User: The target is single-stranded DNA-binding protein from Enterobacterales.

Target sequence: MAQRGLNKVCLIGFVGQDPEICYTADKQPVAVFSVATGDSWKDKETGETKERTQWHRIVVYNKLAEIAAAHLKKGTQVYLEGRLQVRKWLDSIGAERQSTEVVVDINGMLQMLGKSEEGKNTRDESGDERNAEE

Starting minibinder: NEEDEMERFFERMPKRGGEAEEMAYMNMWHVLAADGYDLDPDEEMSYEELFELFKAYLERRRQ

Backbone model:
């Protein structure tokens, strides 16, 4: 029998630019954006802390795409789950490229993270008491 | 100011092909795929070819 394996990616990171959303002829939304994650380690030769940023290409389908377009902005911290896909293409100068993408569809997840209560300090309906941490 | 220029410099200093070009291609590709176009992620399509296909798609959508 054929085994399908597990293809799942989980990321926590920061949105690199406001998502772009487009709709198909049947009004199915598709949104794309990037997410940055960081790593740090000590350089074995100098002892200094080194840091690297990895950029991940995210495509989101359906209802999650509208949520992304409505709520995500550059700098928003997100948690997402999706699957890896590698897509081959030729760029505008003819160079061969492979793009690794995280596809978030109905089986995936997209959640905004960060300090709550800070989003709107002038709302009428308070989700909770003022005793909630800021 | 200098901070704004640094930000623009980072945004304009992508690798050959650029991040903006890659994201634009990705957007077009996935919109077409979601609308039922038979696109194969293992088959290379040039940016120009995909862009022409996307323009034709938009023309039909305008109908």
């Amino acid at each position: 029998m054929a085994q399908r394996g597990l293809n799942k990616v989980c990321l926590i990171g920061f949105v690199g630019q406001d998502p772009e959303i487009c709709y198909t002829a049947d009004k199915q939304p598709v949104a794309v954006f990037s997410v940055a994650t960081g790593d740090s380690w000590k350089d074995k030769e100098t002892g200094e802390t080194k840091e690297r940023t990895q950029w991940h290409r995210i495509v989101v389908y359906n209802k999650l795409a509208e949520i992304a377009a409505a709520h995500l902005k550059k700098g928003t911290q997100v948690y997402l789950e999706g699957r890896l896909q590698v897509r081959k293409w030729l760029d505008s100068i003819g160079a061969e490229r492979q793009s690794t993408e995280v596809v978030v569809d109905i089986n995936g997840m997209l959640q905004m993270l960060g300090k709550s209560e800070e989003g709107k300090n002038t709302r009428d309906e308070s989700g909770d008491e003022r005793n909630a941490e800021e | 100011n200098e901070e704004d220029e640094m930000e623009r410099f980072f945004e304009r200093m992508p690798k050959r092909g650029g991040e903006a070009e890659e994201m634009a291609y990705m957007n077009m590709w996935h919109v077409l795929a979601a609308d039922g176009y038979d696109l194969d992620p293992d088959e290379e399509m040039s940016y120009e070819e995909l862009f022409e296909l996307f323009k034709a798609y938009l023309e039909r959508r305008r109908q």

Advisor: All structures and binding outcomes here come from computation, not from measurement.

User: The starting binder is the first template. What do the substitutions E11R, M45Y and Y47N do to it?

Advisor: Computed binding goes down. In the template, binder M45 (loop) and Y47 (helix 3) form backbone hydrogen bonds with target L90, and Y47 also rests against target D91 and S92. Binder E11 has no steady contact. The variant cannot be placed reliably, so the cause is unclear.

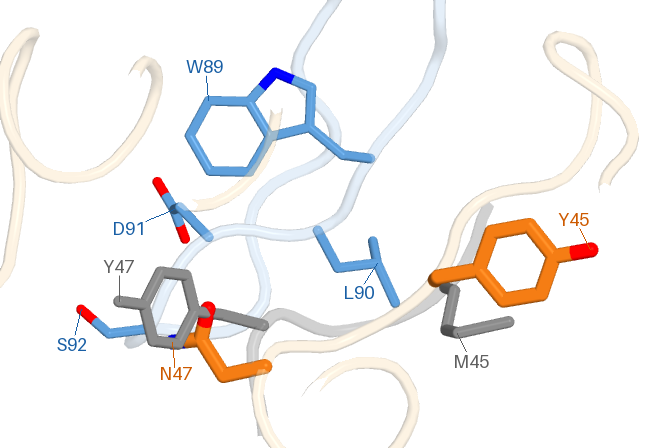
Binder Y47N and M45Y near target W89, L90, D91 and S92, with old side chains gray, new ones orange and target residues blue. The close-ups each come from a single predicted structure, whose polar contacts are dashed; the description keeps to bonds found in a majority of the models.

User: What about E22Y with E44D?

Advisor: That ranks far worse, with no dependable bound structure. Binder E22, in helix 2, forms a salt bridge with target R57 and a hydrogen bond with S99. Tyrosine lacks the charge for that bridge, a plausible cause, although shortening binder E44 beside target K88 and W89 may also matter.

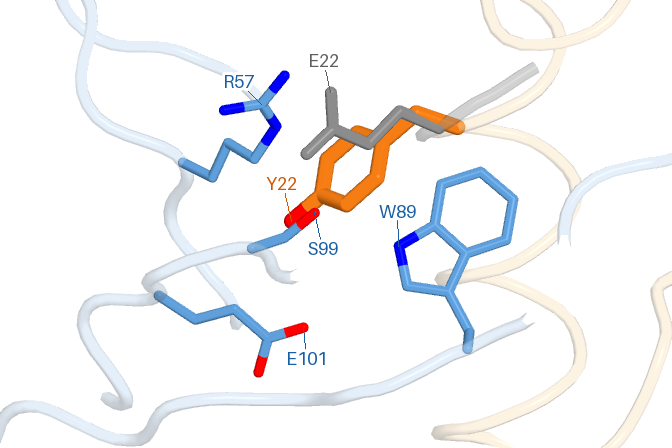
Binder E22Y near target R57, W89, S99 and E101.

User: And E7G, E44Y and M45W?

Advisor: The ranking is about the same, so the template stays. Binder Y44 touches target K88, W89, L90 and E96, as glutamate does. Binder W45 keeps the backbone bond to target L90, which needs no particular side chain, and position 7 stays off the interface.

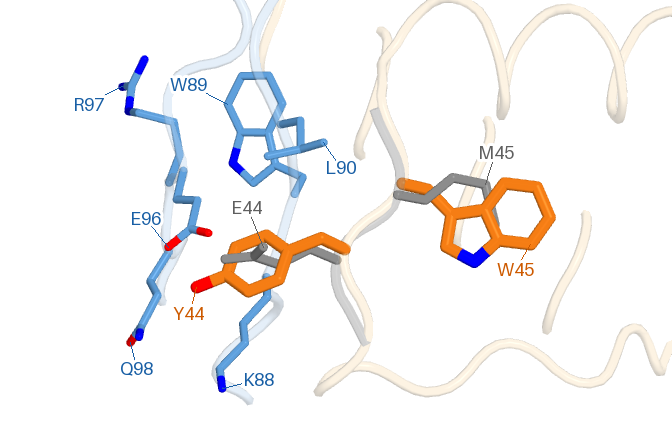
Binder E44Y and M45W beside target K88, W89, L90 and E96.

User: How do F9L, N27L and E44P fare?

Advisor: Computed binding goes up, and all three enter the template. In helix 2, binder N27 touches only target V32, while leucine also reaches C22 and V30, probably suiting this nonpolar patch. Binder P44 removes a negative charge near target E96, and L9 has no steady contact. No substitution's contribution is isolated.

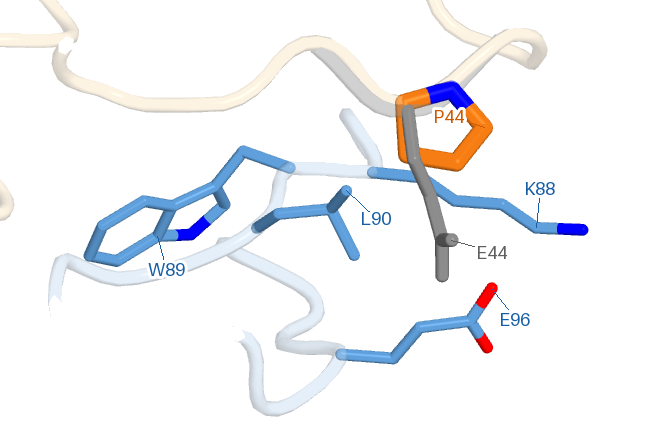
Binder E44P beside target K88, W89, L90 and E96.

User: What follows from H30W, D42S and M45I?

Advisor: The design ranks far worse, and its placement is uncertain. Binder H30, in helix 2, lies against target V59 and Y61 and hydrogen-bonds to Y61 and E101. Tryptophan may not fit that arrangement, but the loop substitutions near target K88 and L90 could contribute.

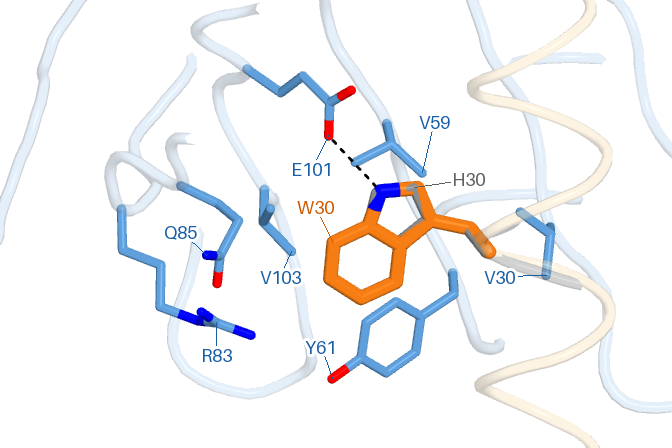
Binder H30W near target V59, Y61 and E101.

User: This step pairs E52A with Y57L. What happens?

Advisor: It ranks better and becomes the template. In helix 3, binder Y57 hydrogen-bonds to the backbone of target A25, whereas leucine leans on target T24. Binder D35 takes over the A25 bond, and binder F54 and R61 gain packing against target C22 and Y23, respectively. That rearrangement may explain the gain, as position 52 has no steady contact either way.

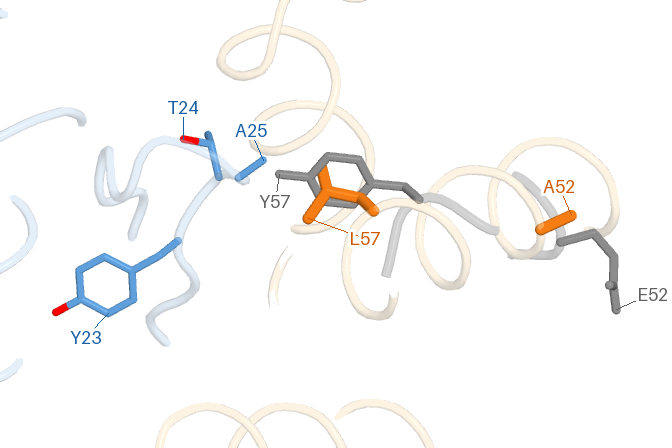
Binder Y57L and E52A with target Y23, T24 and A25.

User: What do E2W and H30S give?

Advisor: Computed binding drops. Binder S30 still touches target Y61 but loses V59 and the hydrogen bonds to Y61 and E101, so serine is probably too short. Binder position 2 stays off the interface.

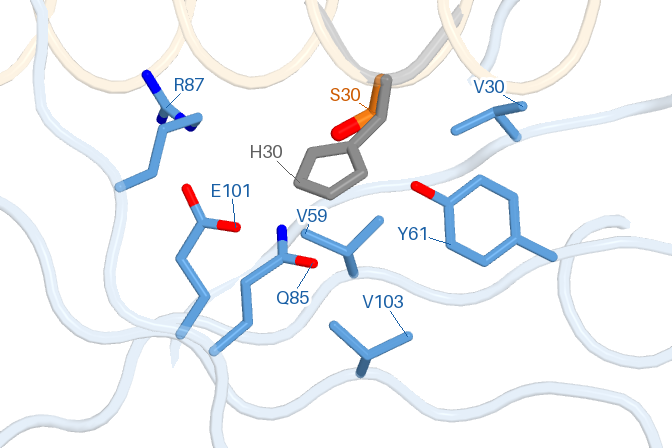
Binder H30S near target V59, Y61 and E101.

User: And H30N with P41A?

Advisor: This ranks worse. Binder N30 keeps histidine's contacts and adds a hydrogen bond to target Q85. In the binder loop, A41 retains the backbone bond to target K88 but loses proline's packing against target R87, which may be the cost.

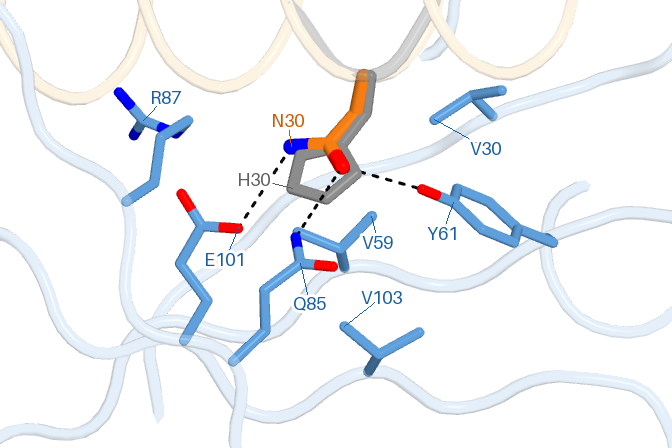
Binder H30N near target V59, Y61, Q85 and E101.

User: How about D35M and P41W?

Advisor: Computed binding falls sharply. Binder M35, in helix 2, touches target T24 and A25 without aspartate's hydrogen bond. Binder W41 reaches target Q85 but gives up the backbone bond to K88. Binder V31, A34 and L57 also lose contacts, suggesting that the larger residues disturb the overall fit.

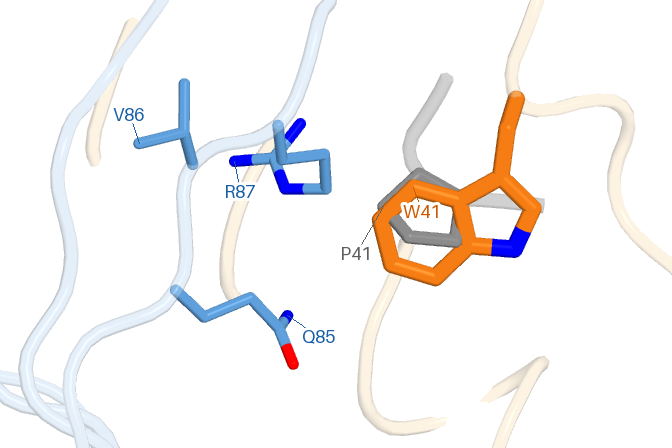
Binder P41W beside target Q85, V86 and R87.

User: What is the effect of E2D, M26A and L27F?

Advisor: The variant ranks worse. In helix 2, binder M26 lies across target V32, R57 and E101, while alanine hardly reaches the surface. Binder F27 trades target V30 for I21, and D2 has no steady contact. Lost methionine packing is a likely cause, though phenylalanine's effect cannot be separated.

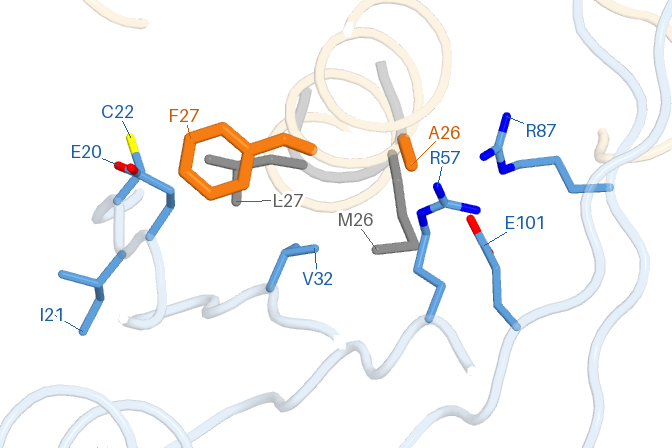
Binder L27F and M26A near target I21, C22, V32, R57 and E101.

User: What about E21D, D35Y and M45W?

Advisor: Computed binding goes far down. Binder E21, in helix 2, touches target W89 and hydrogen-bonds to S92, and the shorter aspartate holds neither. Binder Y35 touches target T24 and K27 but loses the A25 bond, while W45 only grazes the target. The missing hydrogen bonds probably contribute.

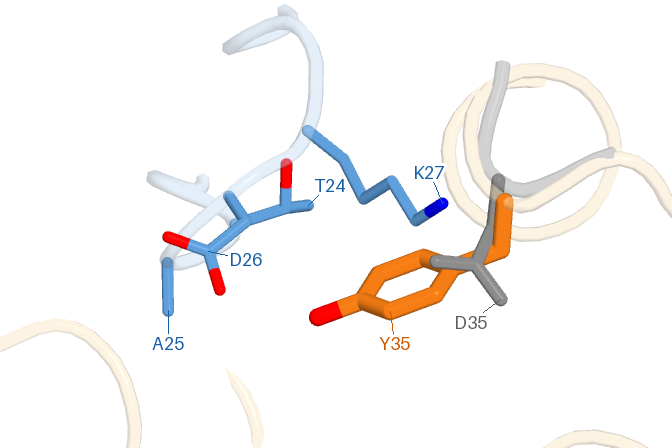
Binder D35Y beside target T24, A25, D26 and K27.

User: Where do E22Q, V31R and D35L land?

Advisor: They rank far worse, and no reliable complex emerges. Judging from the template, binder Q22 would forfeit the salt bridge to target R57, and L35 could not hydrogen-bond to target A25. Binder R31 would put a long, charged side chain where valine nestles against target C22, T24 and V30.

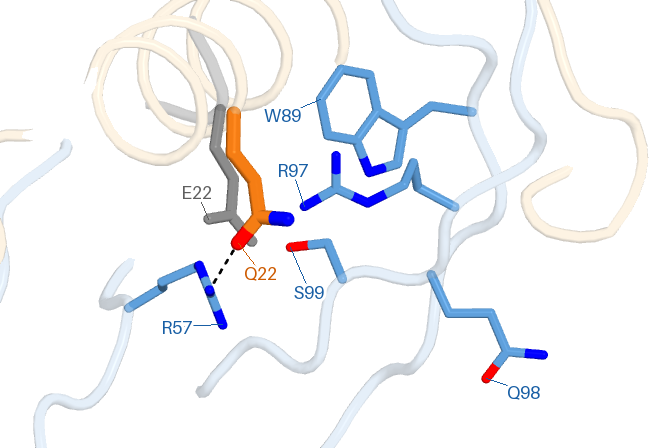
Binder E22Q near target R57, W89 and S99.

User: This step combines D35A, P44K and R61M. How does it do?

Advisor: Computed binding goes down. Binder K44 gains a salt bridge with target E96, but A35 and M61 lose hydrogen bonds to the target backbone at A25 and Y23, respectively. Binder L27 and L57 also shed contacts. The new bridge apparently does not compensate.

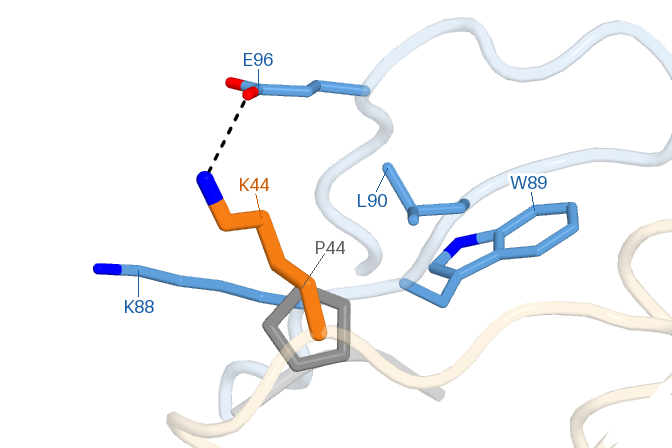
Binder P44K beside target K88, W89, L90 and E96.

User: And W29Y, H30N and P44L?

Advisor: The result ranks far worse. Binder Y29 still meets target R87, N30 still bonds to target Y61 and E101, and L44 keeps proline's partners. Binder P41 slips off target R87, but contacts appear elsewhere, so the contacts do not explain so large a drop.

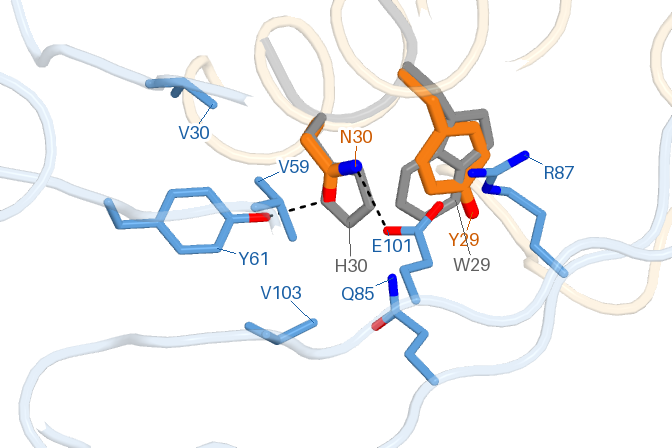
Binder H30N and W29Y near target V59, Y61, R87 and E101.

User: What comes of E21L with D35A?

Advisor: Computed binding declines. Binder L21 loses hold of target W89 and S92, while A35 keeps target T24 but not the A25 bond. Neither new side chain can hydrogen-bond, which probably matters beside these target loops.

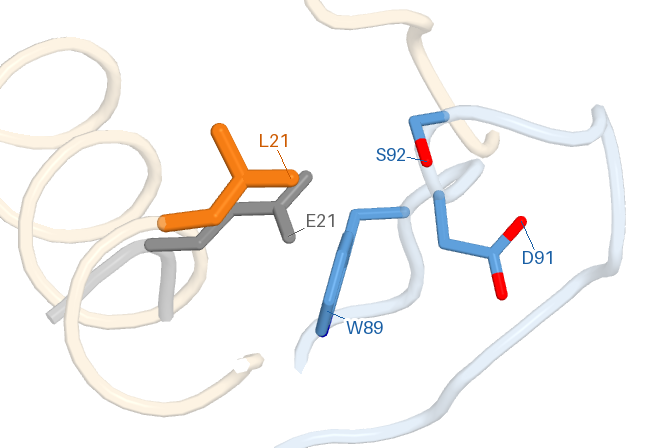
Binder E21L near target W89, D91 and S92.

User: How do P44Y and R61M compare with the template?

Advisor: They rank better, and both are kept. Binder Y44 meets the same target residues as proline, perhaps covering them more broadly. In helix 3, binder M61 retains target A25 but loses Y23 and T24. Binder Y47 regains its backbone bond to target L90, F10 replaces F54 against target C22, and L57 shifts from target T24 to A25. Tyrosine at 44 and methionine at 61 each appear in an earlier step without a gain, so the benefit may depend on context.

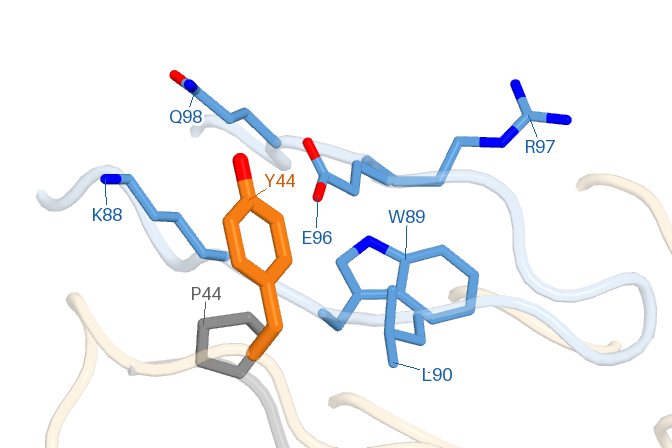
Binder P44Y beside target K88, W89, L90 and E96.

User: Which design is best overall?

Advisor: The best carries F9L, N27L, E44Y, E52A, Y57L and R61M. It ranks far better than the start, and its interface is predicted with confidence.

Final sequence: NEEDEMERLFERMPKRGGEAEEMAYMLMWHVLAADGYDLDPDEYMSYEELFALFKALLERMRQ

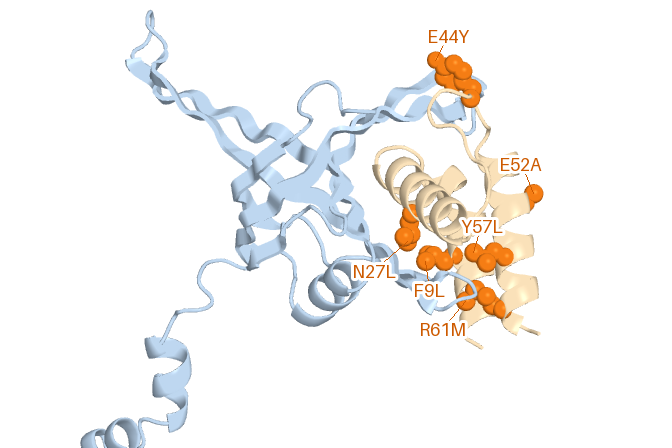
The final complex, with the target pale blue, the binder pale orange and side chains that differ from the start as orange spheres.

User: What does this target want from a binder?

Advisor: The predictions favor a helix that lays nonpolar side chains across the target's strands: binder M23, M26, L27 and V31 over target C22, V30, V32 and V59, with aromatic Y25 and W29 against target R87.

Around that core, they favor polar side chains of matching reach: binder E21 for target S92, E22 for target R57 and S99, H30 for target Y61 and E101, and D35 for the backbone of target A25. Binder P41, M45 and Y47 add backbone pairing with target K88 and L90. Proline or tyrosine suits binder position 44, and nonpolar L57 and M61 sit well beside target A25.

The predictions argue against shrinking binder M26, putting charge at V31, or replacing E21, E22, H30, D35 or P41. Since every step changes several residues, each of these preferences is an inference.